# A minibinder at the strand edges of a DUF4139 protein

The target is a DUF4139 domain-containing protein from Intestinimonas, and the sequence used may be a single domain of it. Its site offers strand edges for backbone pairing, with hydrophobic side chains between them and loops and charged residues around the rim.

Target sequence: MDHCAFCLHRPEPLLCRWEGDLRLEAADGPRRLLGVFSPQGESLLHFVELGGETRTWPDGDGLTRAVTVYNRSSLPMDWVGVEPSEAIQPGSLRIEGQLAEAPELPGLAAGGQALLTWHESAGTAPQTIGLRYRYTFAGEIREDACPI

The starting minibinder, 65 residues long: SPDRESKVFESGDTVWEVIHDKKKKTLTVIRRDKKTGREKALTIYGVDKVIVGELDDNVVLEVLN

Structure prediction before any mutation:
């Protein structure tokens, strides 16, 4: 492979073959390429990116919001939080169908996804949903955020 | 600050050189094998910021675009 393109959705690390150039695609948000270059073994390039989708529909006196979180990285997340949380009607939050107290995932595997749903009362201003996430690389904790 | 920064790392028979060209936004990783004289390089484009270090015998980097 003489030309290596860095594609957006890489849940596996990219094996560095030392046979060409790597070109990152144009990116509109924070993306990270994390490299481990080994003198004795394979050298790997890890891709860090989270994303998501939101949907809403009318539901009683307000709406139901569904947020799907995608870990499009080759690394697991140690924690993912969905913001803002203030519009969530108490008692209505479900994560993968189970009642939850906070819009947080205690982990999310590389290439994994999770569905969060909740109810919002009528009159709530439109919300921009964002993600905060934490992962470990080279023995250090990294934190970042992105809108969805 | 300078337009070009580089660091050199050595582990056994391997010498690494990492060169960040801020004008071109390129990061070049060069691996040199002292025993064979073989030298190989990888150039990464679109690099605005890079953090380079070592962990054990590995060169570790973090790249943002």
């Amino acid at each position: 492979m003489d030309h290596c393109a860095f594609c957006l959705h890489r849940p596996e690390p990219l094996l560095c073959r030392w046979e060409g150039d790597l070109r990152l695609e144009a990116a509109d948000g924070p993306r990270r390429l994390l490299g481990v270059f080994s003198p004795q073994g394979e050298s790997l390039l890890h891709f860090v990116e989270l994303g998501g989708e939101t949907r809403t529909w009318p539901d009683g006196d307000g709406l139901t919001r569904a947020v799907t979180v995608y870990n499009r990285s080759s690394l697991p997340m140690d924690w993912v939080g969905v913001e803002p949380s203030e519009a969530i009607q108490p008692g209505s939050l479900r994560i993968e169908g189970q009642l939850a107290e906070a819009p947080e995932l205690p982990g999310l595997a590389a290439g994994g996804q999770a569905l969060l749903t909740w109810h919002e009362s009528a009159g709530t201003a439109p919300q921009t949903i964002g993600l905060r996430y934490r992962y470990t690389f080279a023995g250090e904790i990294r934190e970042d955020a992105c809108p969805i | 600050s300078p337009d070009r920064e580089s660091k050199v790392f050595e582990s056994g028979d391997t010498v690494w050189e990492v060169i960040h060209d801020k004008k071109k936004k390129t990061l070049t990783v060069i691996r040199r094998d002292k025993k064979t004289g073989r030298e190989k390089a990888l150039t990464i484009y679109g690099v605005d910021k890079v953090i380079v270090g070592e962990l054990d015998d590995n060169v570790v980097l973090e790249v943002l675009n």

Every structure and outcome here is predicted, and none comes from a measurement.

At the start, the binder's fourth strand pairs with the target at Leu22, while its sixth runs along target Leu33, Gly35 and Phe37. Each design is made from the parent, meaning the best binder so far, and all edits are to the binder.

## The sixth strand and its surroundings

The first design changes valine 60 to histidine and valine 63 to glutamate, and its predicted association is strongly disfavored relative to the parent. In the parent, Val60 rests against target Phe137 and Ala138, and Val63 meets target Leu33 through both backbone and side chain. The variant cannot be placed reliably. Polar groups probably suit these greasy spots poorly, and neither edit is kept.

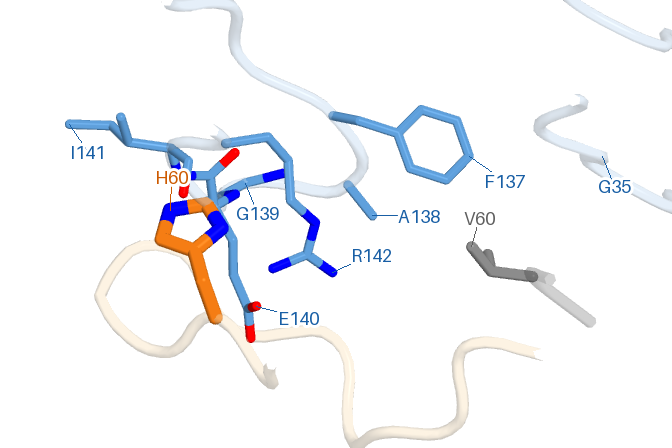
Valine 60 to histidine, overlaid on the parent's pose near target Phe137 and Ala138, with the old side chain gray, the new one orange and target residues blue. Throughout, dashed lines are the polar contacts of just the one model drawn; the text goes by what most predictions agree on, which may be fewer bonds.

With leucine 64 changed to tyrosine, affinity is predicted to rise, and this design becomes the parent. Both side chains lie against target Arg32, but an aromatic ring may offer the guanidinium group a better surface. The gain comes although binder Asn58 loses its hydrogen bond to target Ser38, while picking up contact with Phe37.

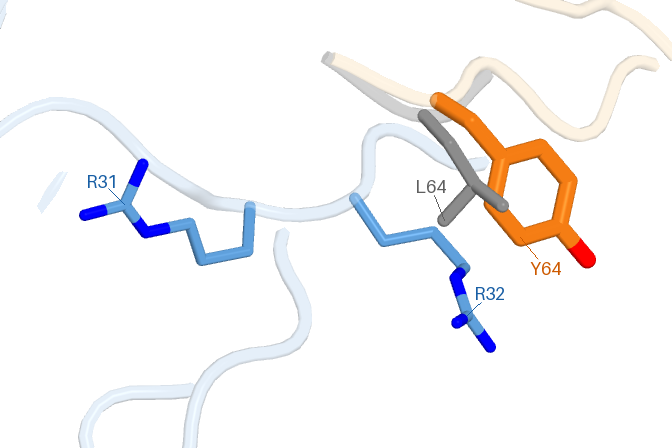
Leucine 64 to tyrosine, beside target Arg31 and Arg32.

The next design takes valine 63 to glycine and tyrosine 64 to phenylalanine, and its computed binding is far weaker than the parent's. No dependable pose emerges. Phenylalanine retains a ring for target Arg32, so the likelier culprit is glycine, which removes the side chain covering target Leu24 and Leu33 and tends to loosen a strand.

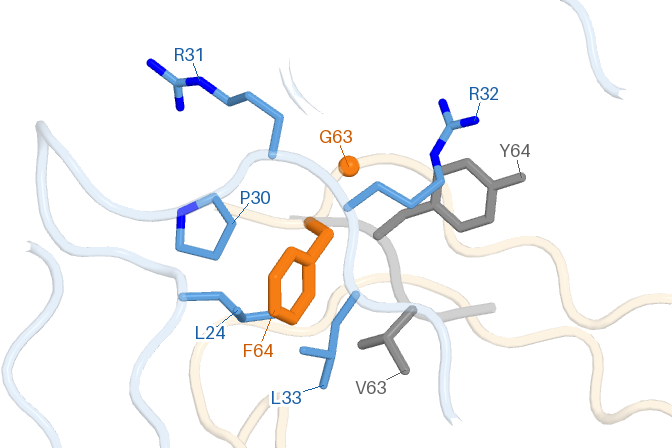
Valine 63 to glycine and tyrosine 64 to phenylalanine, overlaid on the parent's pose by target Leu24, Arg32 and Leu33.

Changing lysine 40 to asparagine, valine 47 to isoleucine, valine 60 to tyrosine and glutamate 62 to glutamine is predicted to be very unfavorable. The parent's Lys40 lies on target Trp18, its Val47 grazes target Leu24, and its Glu62 forms a salt bridge with target Arg142. Losing that charge while crowding target Phe137 with tyrosine could be costly, but the variant's placement is too uncertain to tell.

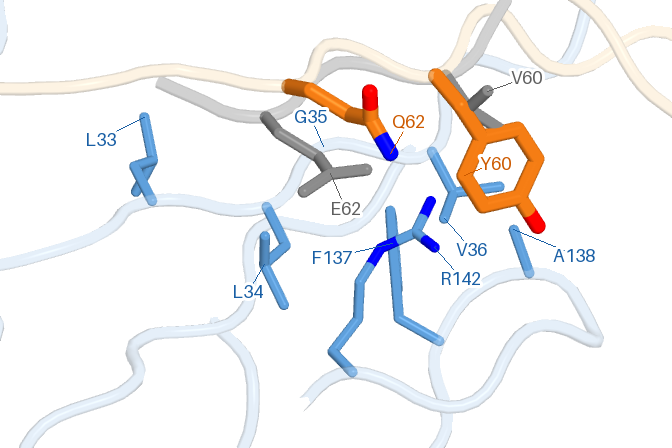
Glutamate 62 to glutamine and valine 60 to tyrosine, overlaid on the parent's pose near target Leu34, Phe137 and Arg142.

For the binder carrying lysine 40 to leucine, isoleucine 44 to alanine, valine 60 to asparagine and glutamate 62 to lysine, modelled association is heavily disfavored. There is no convincing complex, and the parent stays. Alanine would give up most of Ile44's reach into target Leu22, Leu24 and Leu33, while Lys62 would face target Arg142 with a like charge. Either could contribute.

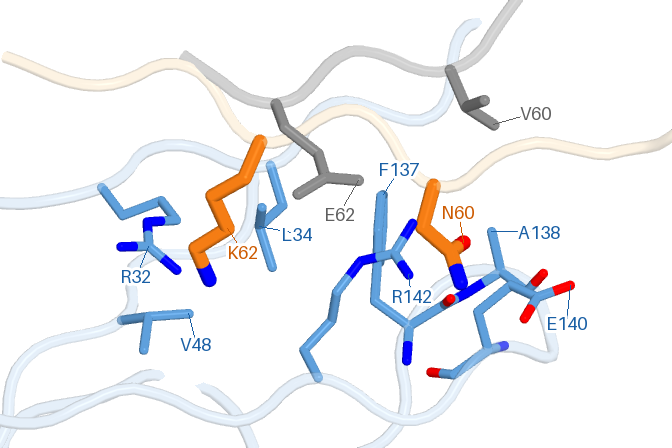
Glutamate 62 to lysine and valine 60 to asparagine, overlaid on the parent's pose near target Arg32, Phe137 and Arg142.

## Around target Trp18, Phe37 and Pro39

Should the binder carry alanine 41 to serine, its affinity is expected to hold steady. Either residue only brushes target Trp18, so the hydroxyl appears to add little here. The parent is unchanged.

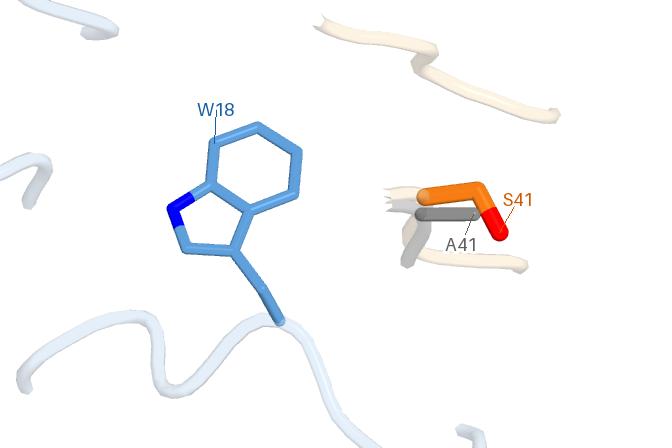
Alanine 41 to serine, beside target Trp18.

Another design pairs alanine 41 to serine with leucine 61 to isoleucine, and its predicted binding is stronger than the parent's. Both edits carry forward. Since the serine alone is neutral, the gain points to Ile61, which keeps the backbone hydrogen bond to target Gly35 and the contact with Phe37, and now also fits against Gly35. A beta-branched side chain favors strand geometry and may steady this pairing.

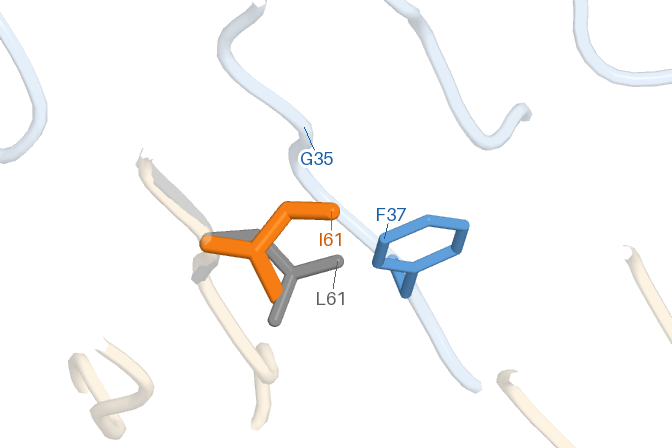
Leucine 61 to isoleucine, against target Gly35 and Phe37.

Changing aspartate 57 to glutamate and isoleucine 61 to valine is neutral for computed binding, and neither is retained. Glu57 still leans on target Pro39, and Val61 preserves the contacts with target Gly35 and Phe37. Valine is also beta-branched, which fits the idea that shape matters more than size at this position.

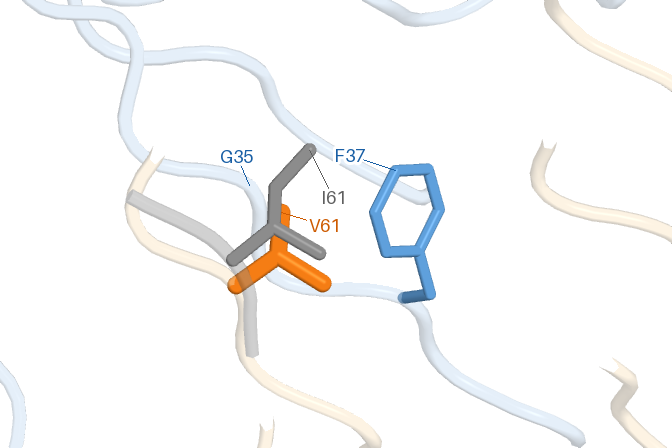
Isoleucine 61 to valine, against target Gly35 and Phe37.

For the design with aspartate 57 to asparagine, predicted association is on par with the parent, which stays. This loop residue eases away from target Pro39, while binder Tyr45 gains a hydrogen bond to target Asp21. The charge at position 57 seems dispensable.

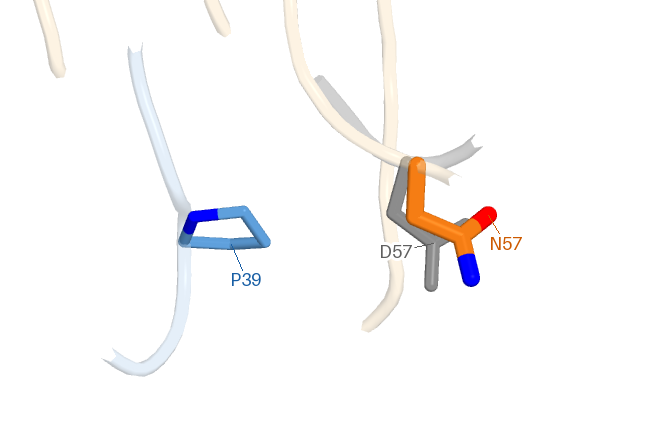
Aspartate 57 to asparagine, near target Pro39.

If the binder takes leucine 55 to alanine and aspartate 57 to leucine, its affinity is predicted to fall sharply. It finds no settled position on the target. Alanine trims the side chain that meets target Ala138, and leucine puts a hydrophobic group in the loop by target Pro39. Either might also disturb the turn into the binder's sixth strand.

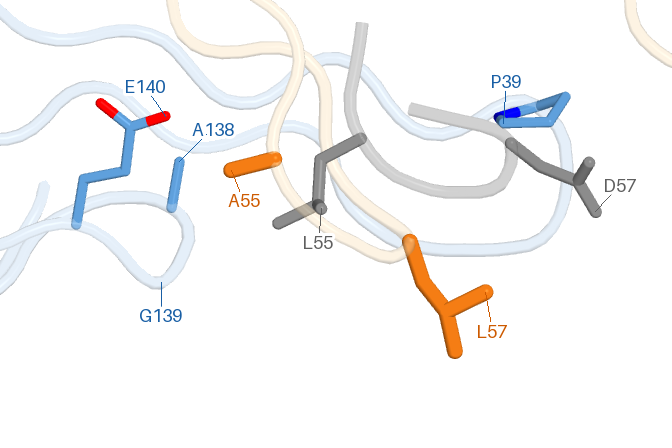
Leucine 55 to alanine and aspartate 57 to leucine, overlaid on the parent's pose by target Pro39 and Ala138.

Next comes leucine 42 to glutamate with asparagine 65 to serine, and modelled binding is much weaker than the parent's. The parent's Leu42 sits among target Trp18, Phe37 and Leu45, and its Asn65 touches target Leu24. Burying a carboxylate among those aromatic rings is the more plausible penalty, although there is no trustworthy pose to confirm it.

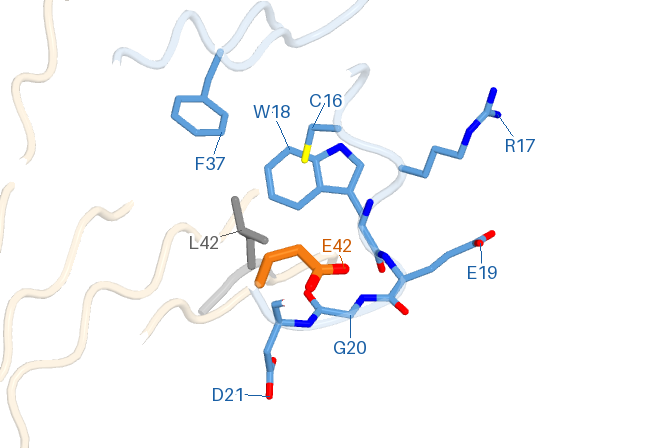
Leucine 42 to glutamate, overlaid on the parent's pose near target Trp18, Asp21 and Phe37.

## The polar rim and the binder's C terminus

Together, tryptophan 16 to phenylalanine, tyrosine 45 to aspartate, tyrosine 64 to tryptophan and asparagine 65 to glutamine are predicted to favor binding, and all four enter the parent. Phe16 retains the contacts with target Trp18 and Phe37 through Pro39, and Trp64 stays on target Arg32. Asp45 forms a salt bridge with target Arg23, where tyrosine only lay alongside. Gln65 leaves target Leu24 to hydrogen bond with target Arg31 and the backbone of Glu25. These new polar contacts look helpful, but no single edit can be credited.

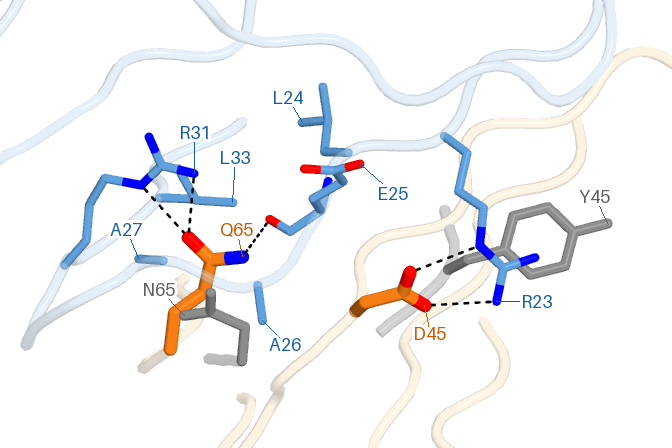
Asparagine 65 to glutamine and tyrosine 45 to aspartate, with target Arg23, Glu25 and Arg31.

For the binder carrying tryptophan 64 to arginine and glutamine 65 to asparagine, computed association matches the parent's, and the edits are left behind. Arg64 still lies against target Arg32, close to its like charge and that of target Arg142, while Asn65 makes no lasting contact. The contacts do not explain why this costs so little.

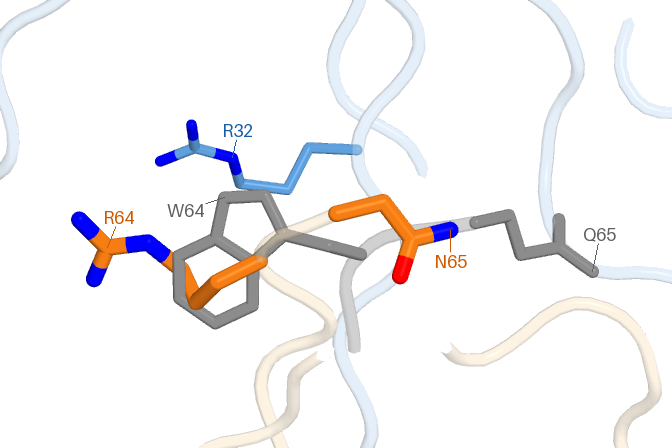
Tryptophan 64 to arginine and glutamine 65 to asparagine near target Arg32, with the parent overlaid on the new pose.

On reverting aspartate 45 to tyrosine, affinity is expected to stay level, so the parent keeps aspartate. Tyrosine gives up the salt bridge but still touches target Arg23 and Glu25 and holds the backbone bond to Leu24. The strand pairing may matter more here than the charge.

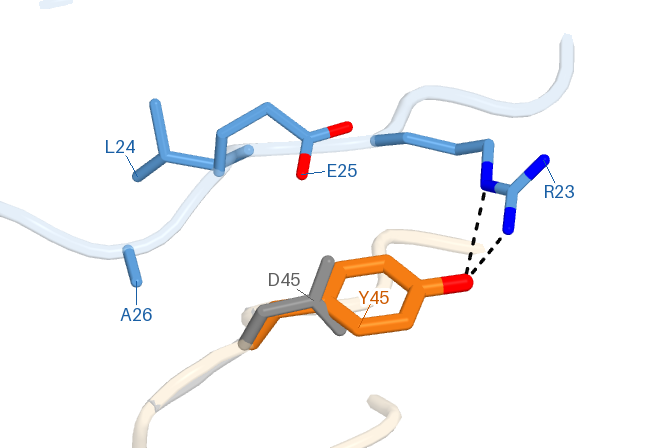
Aspartate 45 to tyrosine, beside target Arg23, Leu24 and Glu25.

## Along the paired strands

In the design with valine 59 to phenylalanine, predicted binding is far weaker than the parent's. Val59 pairs its backbone with target Phe37 and nestles against the same residue. With the larger side chain no credible pose is found, which suggests there is no room for a ring.

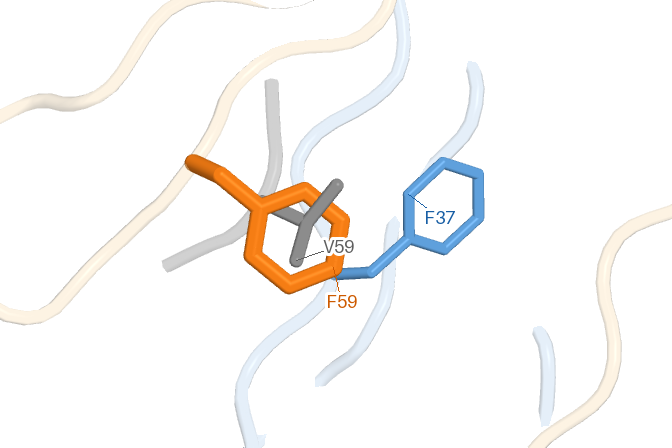
Valine 59 to phenylalanine, overlaid on the parent's pose at target Phe37.

Combining phenylalanine 16 to tyrosine, leucine 55 to isoleucine, valine 63 to glutamate and glutamine 65 to arginine is highly unfavorable for modelled binding, and the bound arrangement is uncertain. The parent's Leu55 scarcely reaches target Ala138, but the other edits add a hydroxyl near target Trp18 and Phe37, replace the hydrogen-bonding glutamine and put a charge by target Leu33. Glu63 is a natural suspect, as it also appears in the first design.

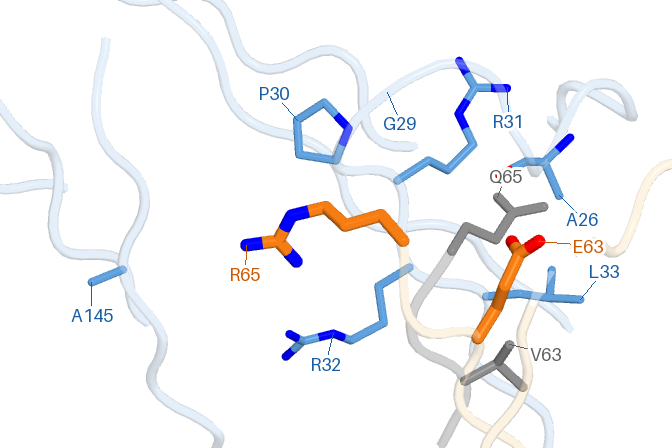
Glutamine 65 to arginine and valine 63 to glutamate, near target Arg31, Arg32 and Leu33.

With serine 41 to tyrosine, leucine 42 to isoleucine, valine 60 to glutamate and glutamine 65 to phenylalanine, predicted association is disfavored relative to the parent. In this parent, Ser41 hydrogen bonds to target Asp21 and the backbone of Leu22, whereas Tyr41 merely touches target Gly20. Ile42 keeps target Trp18 and Phe37 but trades Leu22 and Leu24 for Cys16. Glu60 brings a charge against target Val36 and Phe137, and Phe65 replaces glutamine's hydrogen bonds with nonpolar contact. The cost may be shared among them.

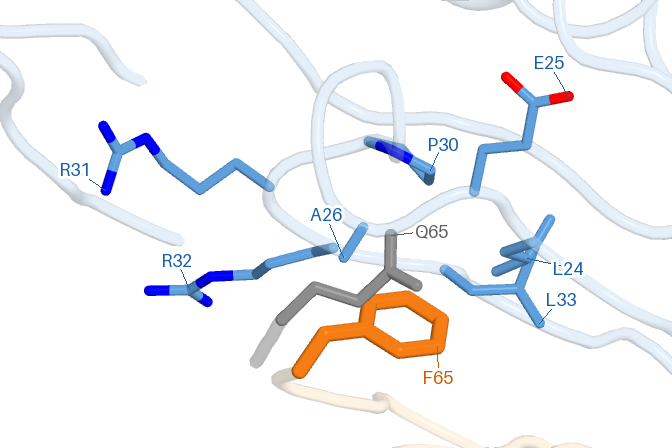
Glutamine 65 to phenylalanine, among target Leu24, Pro30, Arg32 and Leu33.

## The whole interface

The best design carries Phe16, Ser41, Asp45, Ile61, Trp64 and Gln65. It is predicted to bind far better than the starting binder, with a confidently modelled interface.

Its sequence: SPDRESKVFESGDTVFEVIHDKKKKTLTVIRRDKKTGREKSLTIDGVDKVIVGELDDNVVIEVWQ

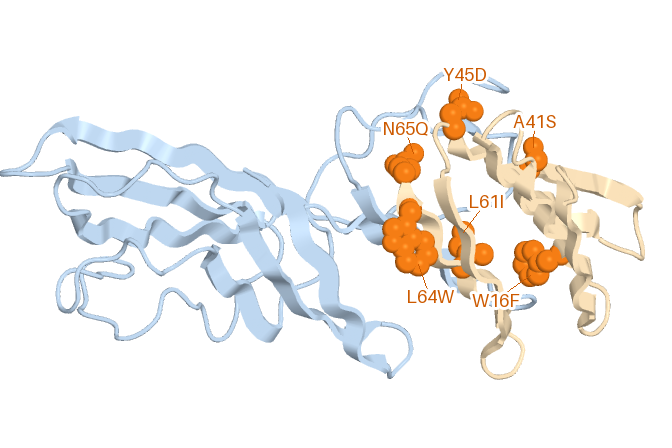
The final complex, with the target pale blue, the binder pale orange and side chains that differ from the start as orange spheres.

The predictions favor a binder that pairs with both strand edges, using positions 41 to 45 along target Leu22 to Leu24 and positions 59 to 63 along target Leu33 to Phe37. The sixth strand does best with compact, beta-branched hydrophobics: valine at 59, 60 and 63, and isoleucine or valine at 61. An aromatic residue at 16 and leucine at 42 cover target Trp18 and Phe37, isoleucine at 44 meets target Leu33, and glutamate at 62 complements target Arg32 and Arg142.

The rim appears more forgiving. At binder position 64, tyrosine is favored over leucine, and tryptophan and arginine are accommodated. Position 45 accepts aspartate or tyrosine, 57 an acid or asparagine, and 65 either amide.

The clearest thing to avoid is a bulky ring at 59. The predictions also weigh against charge at 42 or 63, glycine at 63, polar or large residues at 60, alanine at 44 or 55, and loss of the acid at 62, though each of those warnings rests on designs with several edits.